Designing a minibinder against a bacterial restriction endonuclease subunit S

The surface our binder covers is mostly helical: a long, greasy stripe of leucines and isoleucines, bordered by charged side chains, with a second helical patch alongside. It belongs to subunit S of a bacterial restriction endonuclease.

Here is the target: MEYKKFTALFTDVTKIGTKIPKDEYLTTGKNIIIDQGKDSIAGYTDRQKGIFEEVPVIVFGDHTRIVKYIDKPFFLGADGVKVLKSKEKESNYKYLYYALKAAHIPNTGYNRHFKWLKQINMNYPDLNEQKNIVDILDSLTRIIKVRQKELAFFDKLIKARFVEMFGDPISNKKSLNFKNKLATGLK

And here is the starting binder, 69 residues long: MSSLLIREILRLLAEGGFPEEFVEAVIEAFAGGEPPEVLTSPEFREAFPNEEDYEEFARILERAAELAS

Predicted complex (target, then binder):
């Protein structure tokens, strides 16, 4: 398995991007804002000037250690975002995304973590092996998300059927009937 | 085979809300090189609310095992 240093694979292009103050985030708008938070999209802006267009990129949260794959034009959040482009002539950005997520970076609380990335080596096999790994991990990511949505849907369905069968917890009429059934020893 | 692939699979499972015992069973299967037997267990099948999604999940892990071998 071939390895390459993080600094041999990535260049920091954060300076090219335009930062949007958090108090200017819209809930809807023409262009997305990417910050270091857990949400894939932090907010929206109607600004056009200064949009970052050279996608795909990898975004690293310097304080959060969160890694994002961005394939649409975007604006940066106010602080902590590092925008990374590949130094390789031909690149698989989905592979770089997974490889960076797999990297072990110590959590030192609310501190800057980008310095630790500069010290790591990353698995960097040939592009064909990278494609095979990405295909598997993308498929697994998708099916896990489908499962999570199905579990959430069943939870909503069970809650709705509970209300239908037993009434709203505030309404005592159906709750009284349920208590009577429990009193007869049915579970 | 790539330790990255296996580590990322395990991370995705752990973050995906699978039980710890399920993730541990997958670890042991990859270490032994025979994930298909773990994938046919009733515990794996019952972890999915939808049978078709379980079957696709199983095929993905089988392909991962082939690449890891």
């Amino acid at each position: 398995m071939e390895y390459k240093k993080f600094t041999a694979l990535f260049t920091d292009v954060t300076k090219i991007g335009t930062k949007i103050p958090k108090d200017e985030y819209l809930t809807t708008g023409k262009n997305i804002i990417i910050d270091q938070g857990k949400d894939s999209i932090a907010g929206y802006t109607d600004r056009q000037k200064g949009i970052f267009e050279e996608v795909p990129v990898i975004v690293f949260g310097d304080h959060t250690r969160i890694v994002k794959y961005i394939d649409k034009p975007f604006f940066l959040g106010a602080d902590g975002v590092k925008v990374l482009k590949s130094k390789e002539k031909e690149s698989n950005y989905k592979y770089l995304y997974y490889a960076l997520k797999a990297a072990h970076i110590p959590n030192t609380g609310y501190n800057r973590h980008f310095k630790w990335l500069k010290q790591i080596n990353m698995n960097y096999p040939d592009l064909n092996e990278q494609k095979n790994i990405v295909d598997i991990l993308d498929s697994l990511t998708r099916i896990i998300k489908v499962r999570q949505k199905e579990l959430a849907f069943f939870d909503k369905l069970i809650k709705a059927r509970f209300v239908e069968m037993f009434g709203d917890p505030i309404s005592n009429k159906k709750s009284l009937n349920f208590k009577n059934k429990l009193a007869t020893g049915l579970k | 085979m790539s330790s990255l692939l296996i580590r990322e699979i395990l991370r995705l499972l752990a973050e995906g809300g699978f039980p710890e015992e399920f993730v541990e069973a997958v670890i042991e299967a990859f270490a032994g090189g025979e994930p298909p037997e773990v994938l046919t267990s009733p515990e794996f099948r019952e972890a999915f609310p939808n049978e078709e999604d379980y079957e696709e999940f199983a095929r993905i892990l089988e392909r991962a095992a082939e690449l890891a071998s």

Every structure and outcome we discuss is a computed prediction about the interface, and none is a measurement. Each candidate is built from the best design so far, the working design, and compared with it. Edits always name binder residues.

1. We begin with Met1Ser+Leu5Phe. The binder's Met1 rests on target Ile133, and its Leu5 on target Ile136 and Leu137. Set against the starting design, this variant is predicted to be a far weaker binder. No reliable pose emerges, so we have no new contacts to inspect and cannot divide the blame.

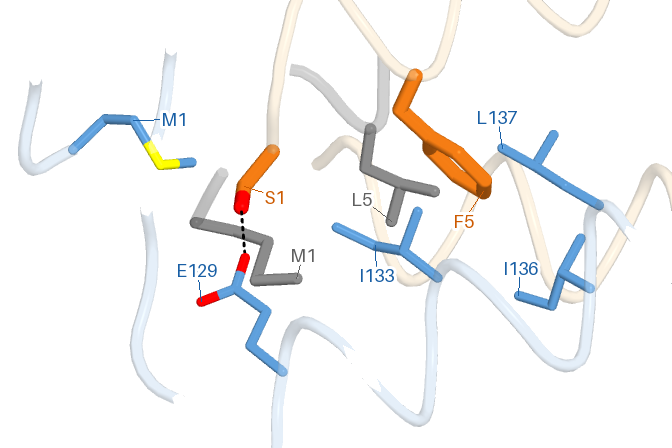
Met1Ser+Leu5Phe near target Ile133, Ile136 and Leu137, with old side chains gray, new ones orange and target residues blue, as in all the close-ups. The close-ups each come from a single predicted structure, whose polar contacts are dashed; the text follows the consensus of the predictions, so the two can differ.

2. Next is Glu8Met+Glu15Asp. Glu8 lies against target Ala102 and Leu137 and hydrogen-bonds to the Ala102 backbone; Glu15 only grazes target Gln148. With these edits, the modelled binder holds the target more firmly. Met8 nestles among target Tyr95, Ala99, Ala102 and Leu137, Asp15 forms a salt bridge with target Lys101, and binder Arg7 gains a hydrogen bond to target Asn123. Removing a charge from an oily pocket and pairing the lysine could both help. This becomes the working design.

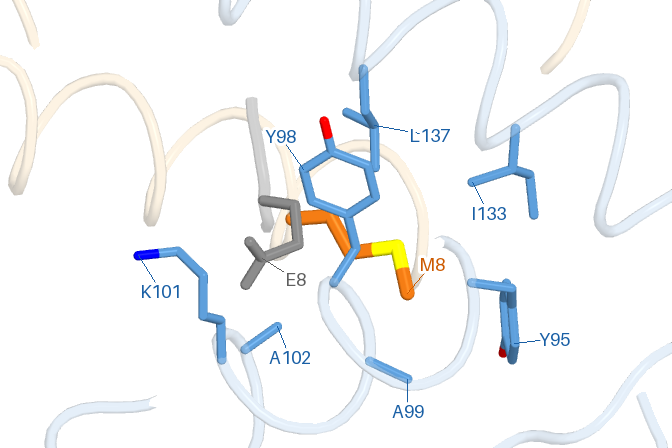
Glu8Met among target Tyr95, Ala99, Ala102 and Leu137.

3. Now take Ile9Met+Pro49His+Leu67Met. Ile9 touches target Leu140; Pro49, in a loop, covers target Glu150, Leu151 and Phe154; Leu67 meets target Asn132, Ile133 and Ile136. The combination severely compromises predicted affinity. Met9 keeps its partner, but His49 leaves Leu151 and Phe154 for Val146 and a hydrogen bond to Glu150, and Met67 hardly reaches the target. The new bond probably cannot repay the lost nonpolar contact.

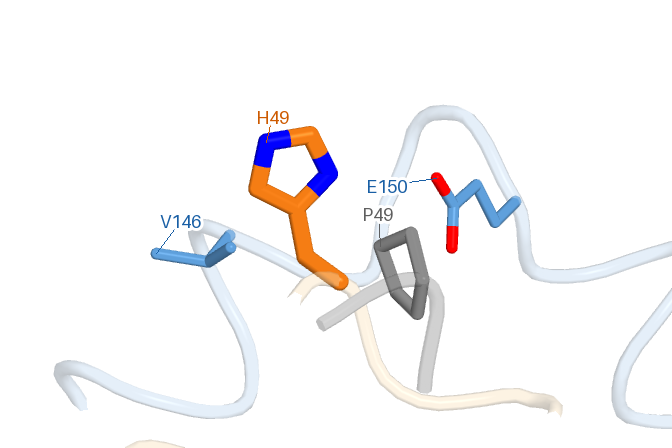
Pro49His beside target Val146 and Glu150, with the old binder overlaid on the new pose.

4. Consider Leu12Val+Asp53Thr+Ile60Glu. Leu12 spans target Tyr98, Leu137 and Leu140. Asp53 sits on target Ile143, near the like-charged Glu150, and Ile60 covers target Ser139, Leu140 and Ile143. Bearing these substitutions, the binder is expected to bind far less strongly. The pose shifts, Val12 retains only Tyr98, Thr53 just brushes Ile143, and Glu60 loses it. A shorter side chain and a new charge both seem poorly suited to the greasy stripe.

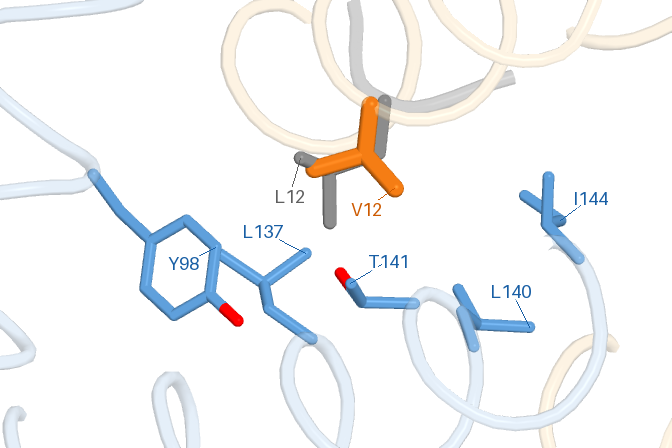
Leu12Val near target Tyr98, Leu137 and Leu140, with the old binder overlaid on the new pose.

5. We turn to Met1Ser+Leu12Val. The binder's Met1 now lies on target Glu129 and Ile133, while Leu12 bridges target Tyr98, Leu137 and Leu140. Affinity is estimated to be far below that of the working design. The binder moves again, with Ser1 making only glancing contact and Val12 missing Leu137. Valine may be too short here, although the two edits are not separated.

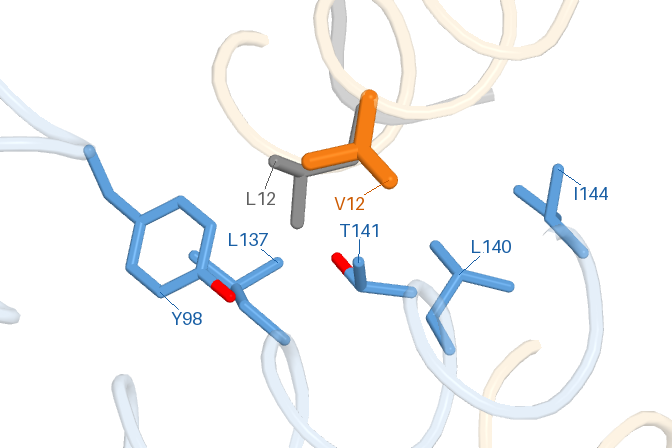
Leu12Val against target Tyr98, Leu137 and Leu140, with the old binder superimposed on the new pose.

6. In Met1Glu+Met8Thr, we replace the methionine on target Glu129 and Ile133 and the one among target Tyr95, Ala99, Ala102 and Leu137. This variant is predicted to be a much weaker binder. Glu1 scarcely touches the target, Thr8 reaches only Tyr98 and Leu137, and binder Leu12 loses those same two residues. A small, polar threonine probably leaves the pocket underfilled.

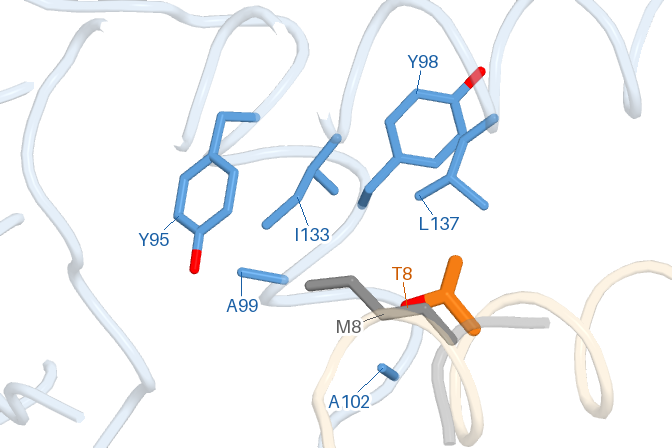
Met8Thr near target Tyr95, Tyr98, Ala102 and Leu137.

7. Next comes Leu5His+Met8Phe+Glu46Lys. Leu5 touches target Leu137, Met8 fills the pocket beside it, and Glu46 has no lasting contact. With these edits, the modelled binder holds the target much less firmly. Phe8 touches more of the pocket, His5 moves to target Ile133, and Lys46 skims target Phe154. But the pose shifts, and binder Ala47 loses its backbone hydrogen bond to target Arg147. The bulky ring or the polar histidine may disturb the wider fit.

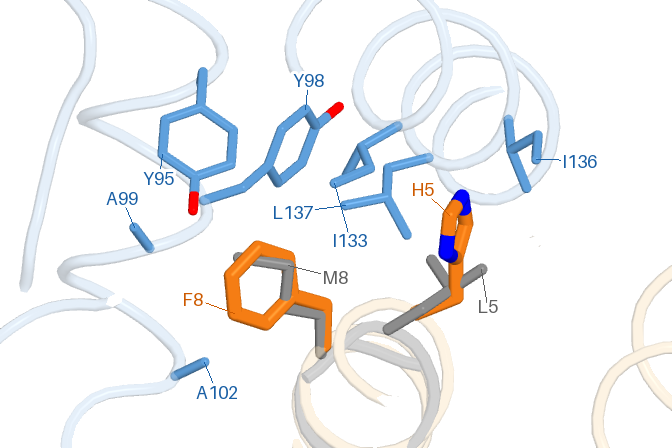
Met8Phe and Leu5His near target Tyr95, Tyr98, Ile133 and Leu137.

8. Our next candidate is Phe18Met+Glu56Asp. Phe18 lies in a loop against target Ile144 and Arg147, and Glu56 leans on target Ile143. The pair sharply compromises computed affinity. In a shifted pose, Met18 meets target Phe154 instead, binder Pro49 loses Leu151 and Phe154, and Asp56 almost leaves Ile143. The flat ring and the longer acid may each help seat the binder.

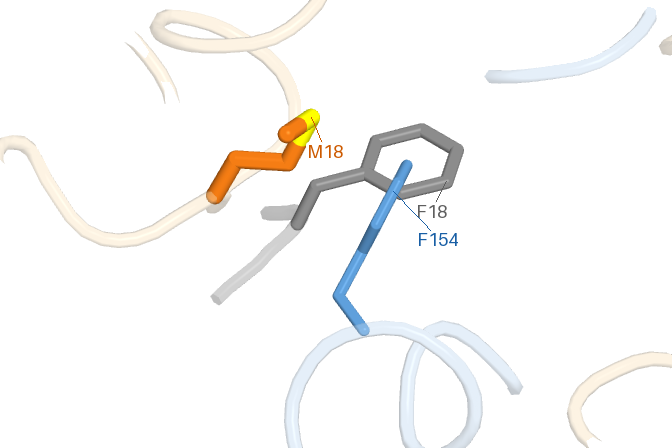
Phe18Met beside target Phe154, with the old binder overlaid on the new pose.

9. Now we try Met1Lys+Phe48Asp+Leu67Val. The binder's Met1 contacts target Glu129 and Ile133, Phe48 lies against target Arg147, and Leu67 covers target Asn132, Ile133 and Ile136. So substituted, the binder is expected to bind far less strongly. There is no trustworthy pose to explain why, but offering the arginine an acid does not rescue this combination.

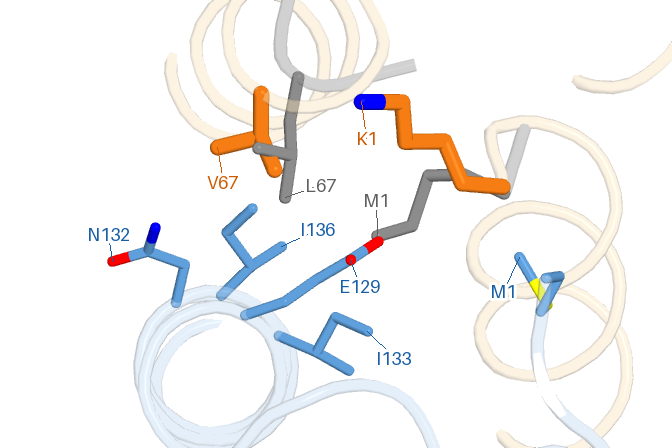
Leu67Val and Met1Lys near target Glu129, Asn132, Ile133 and Ile136.

10. Met1Leu+Arg7Ser+Leu67Tyr revisits the same two end positions, over target Ile133, and replaces the arginine bonded to target Asn123. Estimated affinity is close to that of the working design, which we keep. Leu1 has no stable partner, Ser7 grazes target Ala102, and Tyr67 still covers target Asn132 and Ile136. Neither the methionine's contacts nor the arginine's hydrogen bond appears indispensable.

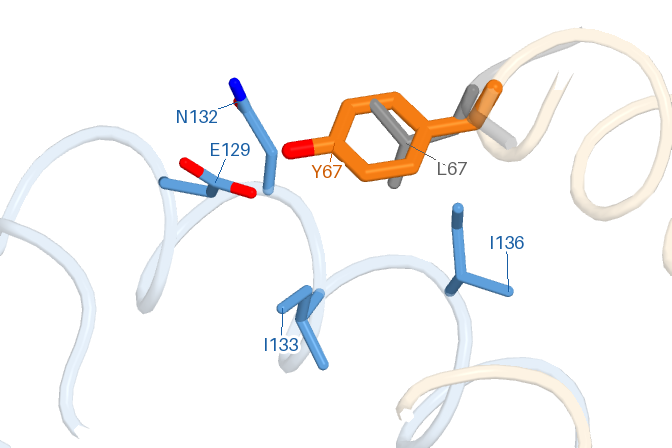
Leu67Tyr beside target Asn132, Ile133 and Ile136.

11. Take Met1Ser+Gly32Arg+Asp53Val. The binder's Met1 rests on target Glu129 and Ile133, Gly32 has no steady contact, and Asp53 sits on target Ile143 near Glu150. This variant is predicted to be a stronger binder. Ser1 hydrogen-bonds to Glu129, Arg32 stays unengaged, and Val53 covers Ile143 and Val146, while binder Asn50 gains a hydrogen bond to Glu150. Trading charge repulsion for nonpolar contact is a plausible cause, though not an isolated one. All three edits enter the working design, including the serine we saw in two losing candidates.

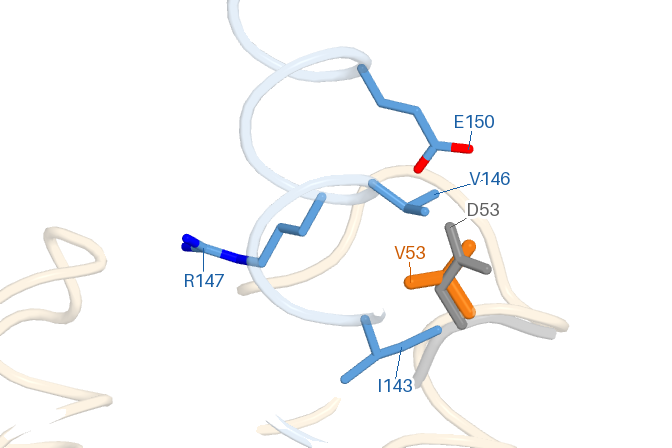
Asp53Val among target Ile143, Val146 and Glu150.

12. Next is Leu5Phe+Leu12Val+Ile60Lys. Leu5 touches target Ile136 and Leu137; Leu12 spans target Tyr98, Leu137 and Leu140; Ile60 covers target Ser139, Leu140 and Ile143. With these edits, the modelled binder holds the target far less firmly. Phe5 adds Ile133, but Val12 loses Leu137 and Lys60 loses Ile143. Both charges have now accompanied losses at position 60, suggesting a nonpolar preference, though always alongside Leu12Val.

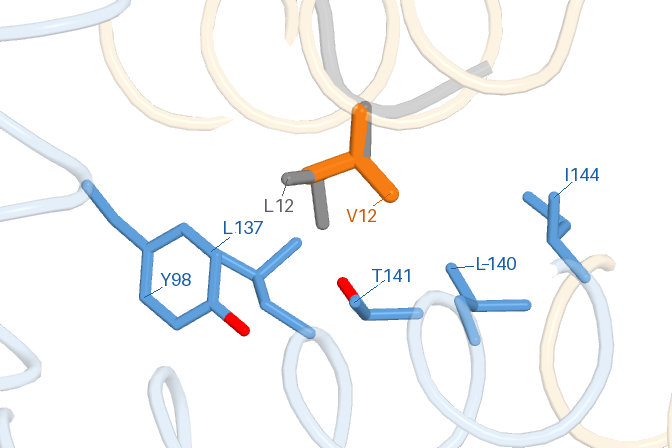
Leu12Val near target Tyr98, Leu137 and Leu140, with the old binder laid over the new pose.

13. Leu5Phe+Ala14Lys again changes the leucine on target Ile136 and Leu137, along with an alanine that makes no steady contact. The pair leaves predicted affinity about the same and is not carried forward. Phe5 adds target Ile133 and Lys14 stays free, while binder Leu4 loses target Met1 and Pro125. The ring seems tolerated, which points toward the other edits in candidate 12.

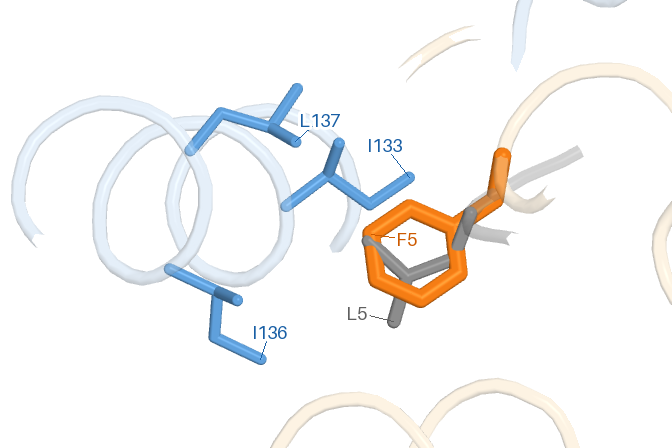
Leu5Phe against target Ile133, Ile136 and Leu137.

14. Consider Ala47Gln+Pro49Val+Tyr54Ala. The Ala47 backbone hydrogen-bonds to target Arg147, Pro49 covers target Glu150, Leu151 and Phe154, and Tyr54 has no regular partner. Bearing these substitutions, the binder is expected to bind with roughly unchanged strength, so the working design stands. Gln47 keeps the backbone bond and adds another to Arg147, while Val49 retains only Phe154. The gain and loss may cancel.

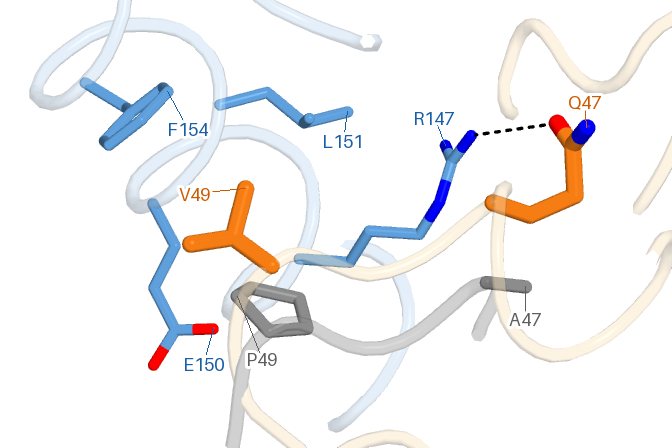
Pro49Val and Ala47Gln near target Arg147, Glu150, Leu151 and Phe154.

15. We move to Leu12Val+Ala47Gln+Phe57Val. Leu12 and Phe57 share target Leu140, with Leu12 also on Tyr98 and Leu137 and Phe57 on Ile143; Ala47 bonds to target Arg147. Affinity is estimated to be lower than that of the working design. Val12 misses Leu137, Val57 misses Leu140, and Gln47 makes only the backbone bond. The smaller side chains probably leave gaps over the stripe.

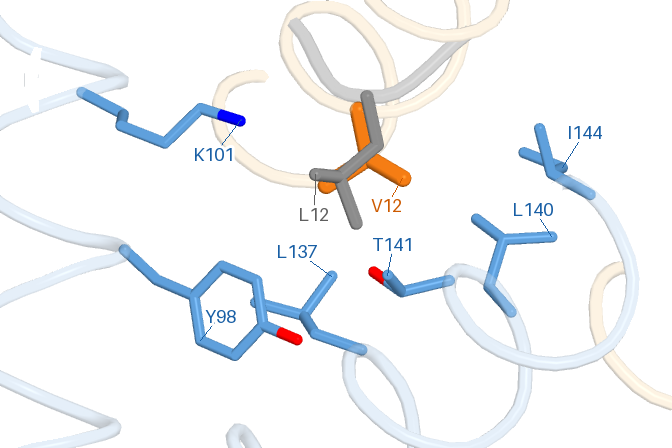
Leu12Val beside target Tyr98, Leu137 and Leu140.

16. Pro49Val+Phe57Val replaces the proline on target Glu150, Leu151 and Phe154 and the ring on target Leu140 and Ile143. This variant is predicted to be a far weaker binder. Val49 keeps Leu151 and Phe154, but Val57 again loses Leu140, and binder Val53 leaves target Val146. Since candidate 14 tolerated Val49, the missing ring is the likelier cause, though the contacts do not explain why this loss exceeds the previous one.

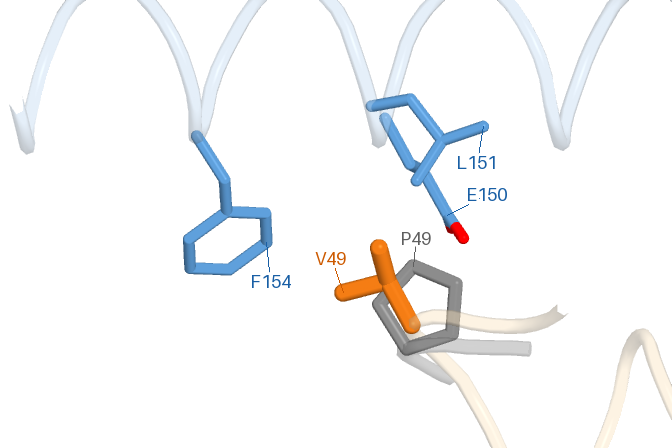
Pro49Val against target Glu150, Leu151 and Phe154.

17. Now take Ser2Lys+Arg7Ala+Pro49Val. Ser2 has no steady contact, Arg7 hydrogen-bonds to target Asn123, and Pro49 covers target Glu150, Leu151 and Phe154. With these edits, the modelled binder holds the target less firmly. Lys2 stays free, Ala7 merely brushes target Ala102, Val49 loses Glu150, and binder Leu4 leaves target Met1 and Pro125. Small losses may add up, since changes at positions 7 and 49 were each tolerated in other company.

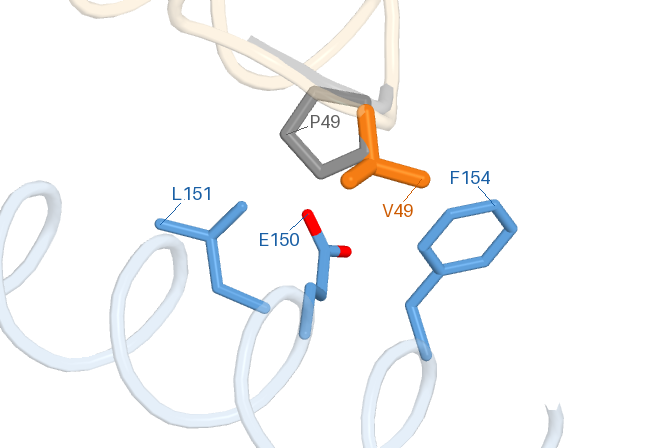
Pro49Val near target Glu150, Leu151 and Phe154.

The best design overall is candidate 11, carrying Met1Ser+Glu8Met+Glu15Asp+Gly32Arg+Asp53Val. It is predicted to bind far better than the start, with a confidently modelled interface.

Here is its sequence: SSSLLIRMILRLLADGGFPEEFVEAVIEAFARGEPPEVLTSPEFREAFPNEEVYEEFARILERAAELAS

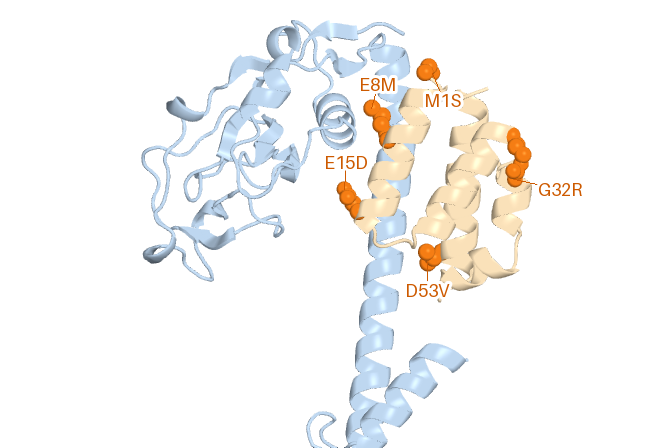
The final complex, with the target pale blue, the binder pale orange and the side chains that differ from the start shown as orange spheres.

So what does this target want? Remembering that our edits always came in groups, the predictions favor full nonpolar coverage of its stripe from Ile136 to Ile144, supplied by binder Leu5, Ile9, Leu12, Phe18, Phe57 and Ile60. They favor a flexible methionine at binder position 8, by target Tyr95 and Ala99, and a nonpolar valine at 53, on target Ile143 and Val146. Binder Phe48 and Pro49 continue that cover over target Arg147, Leu151 and Phe154.

Around the rim, they favor matched polar partners: binder Asp15 for target Lys101, Glu56 for target Arg142, Asn50 for target Glu150 and the Ala47 backbone for target Arg147. Binder positions 1, 7 and 67 allow some variety, and position 5 can take a ring. The predictions argue against shrinking binder Leu12 or Phe57, placing a charge at 8 or 60, or leaving an acid at 53 beside the target's Glu150.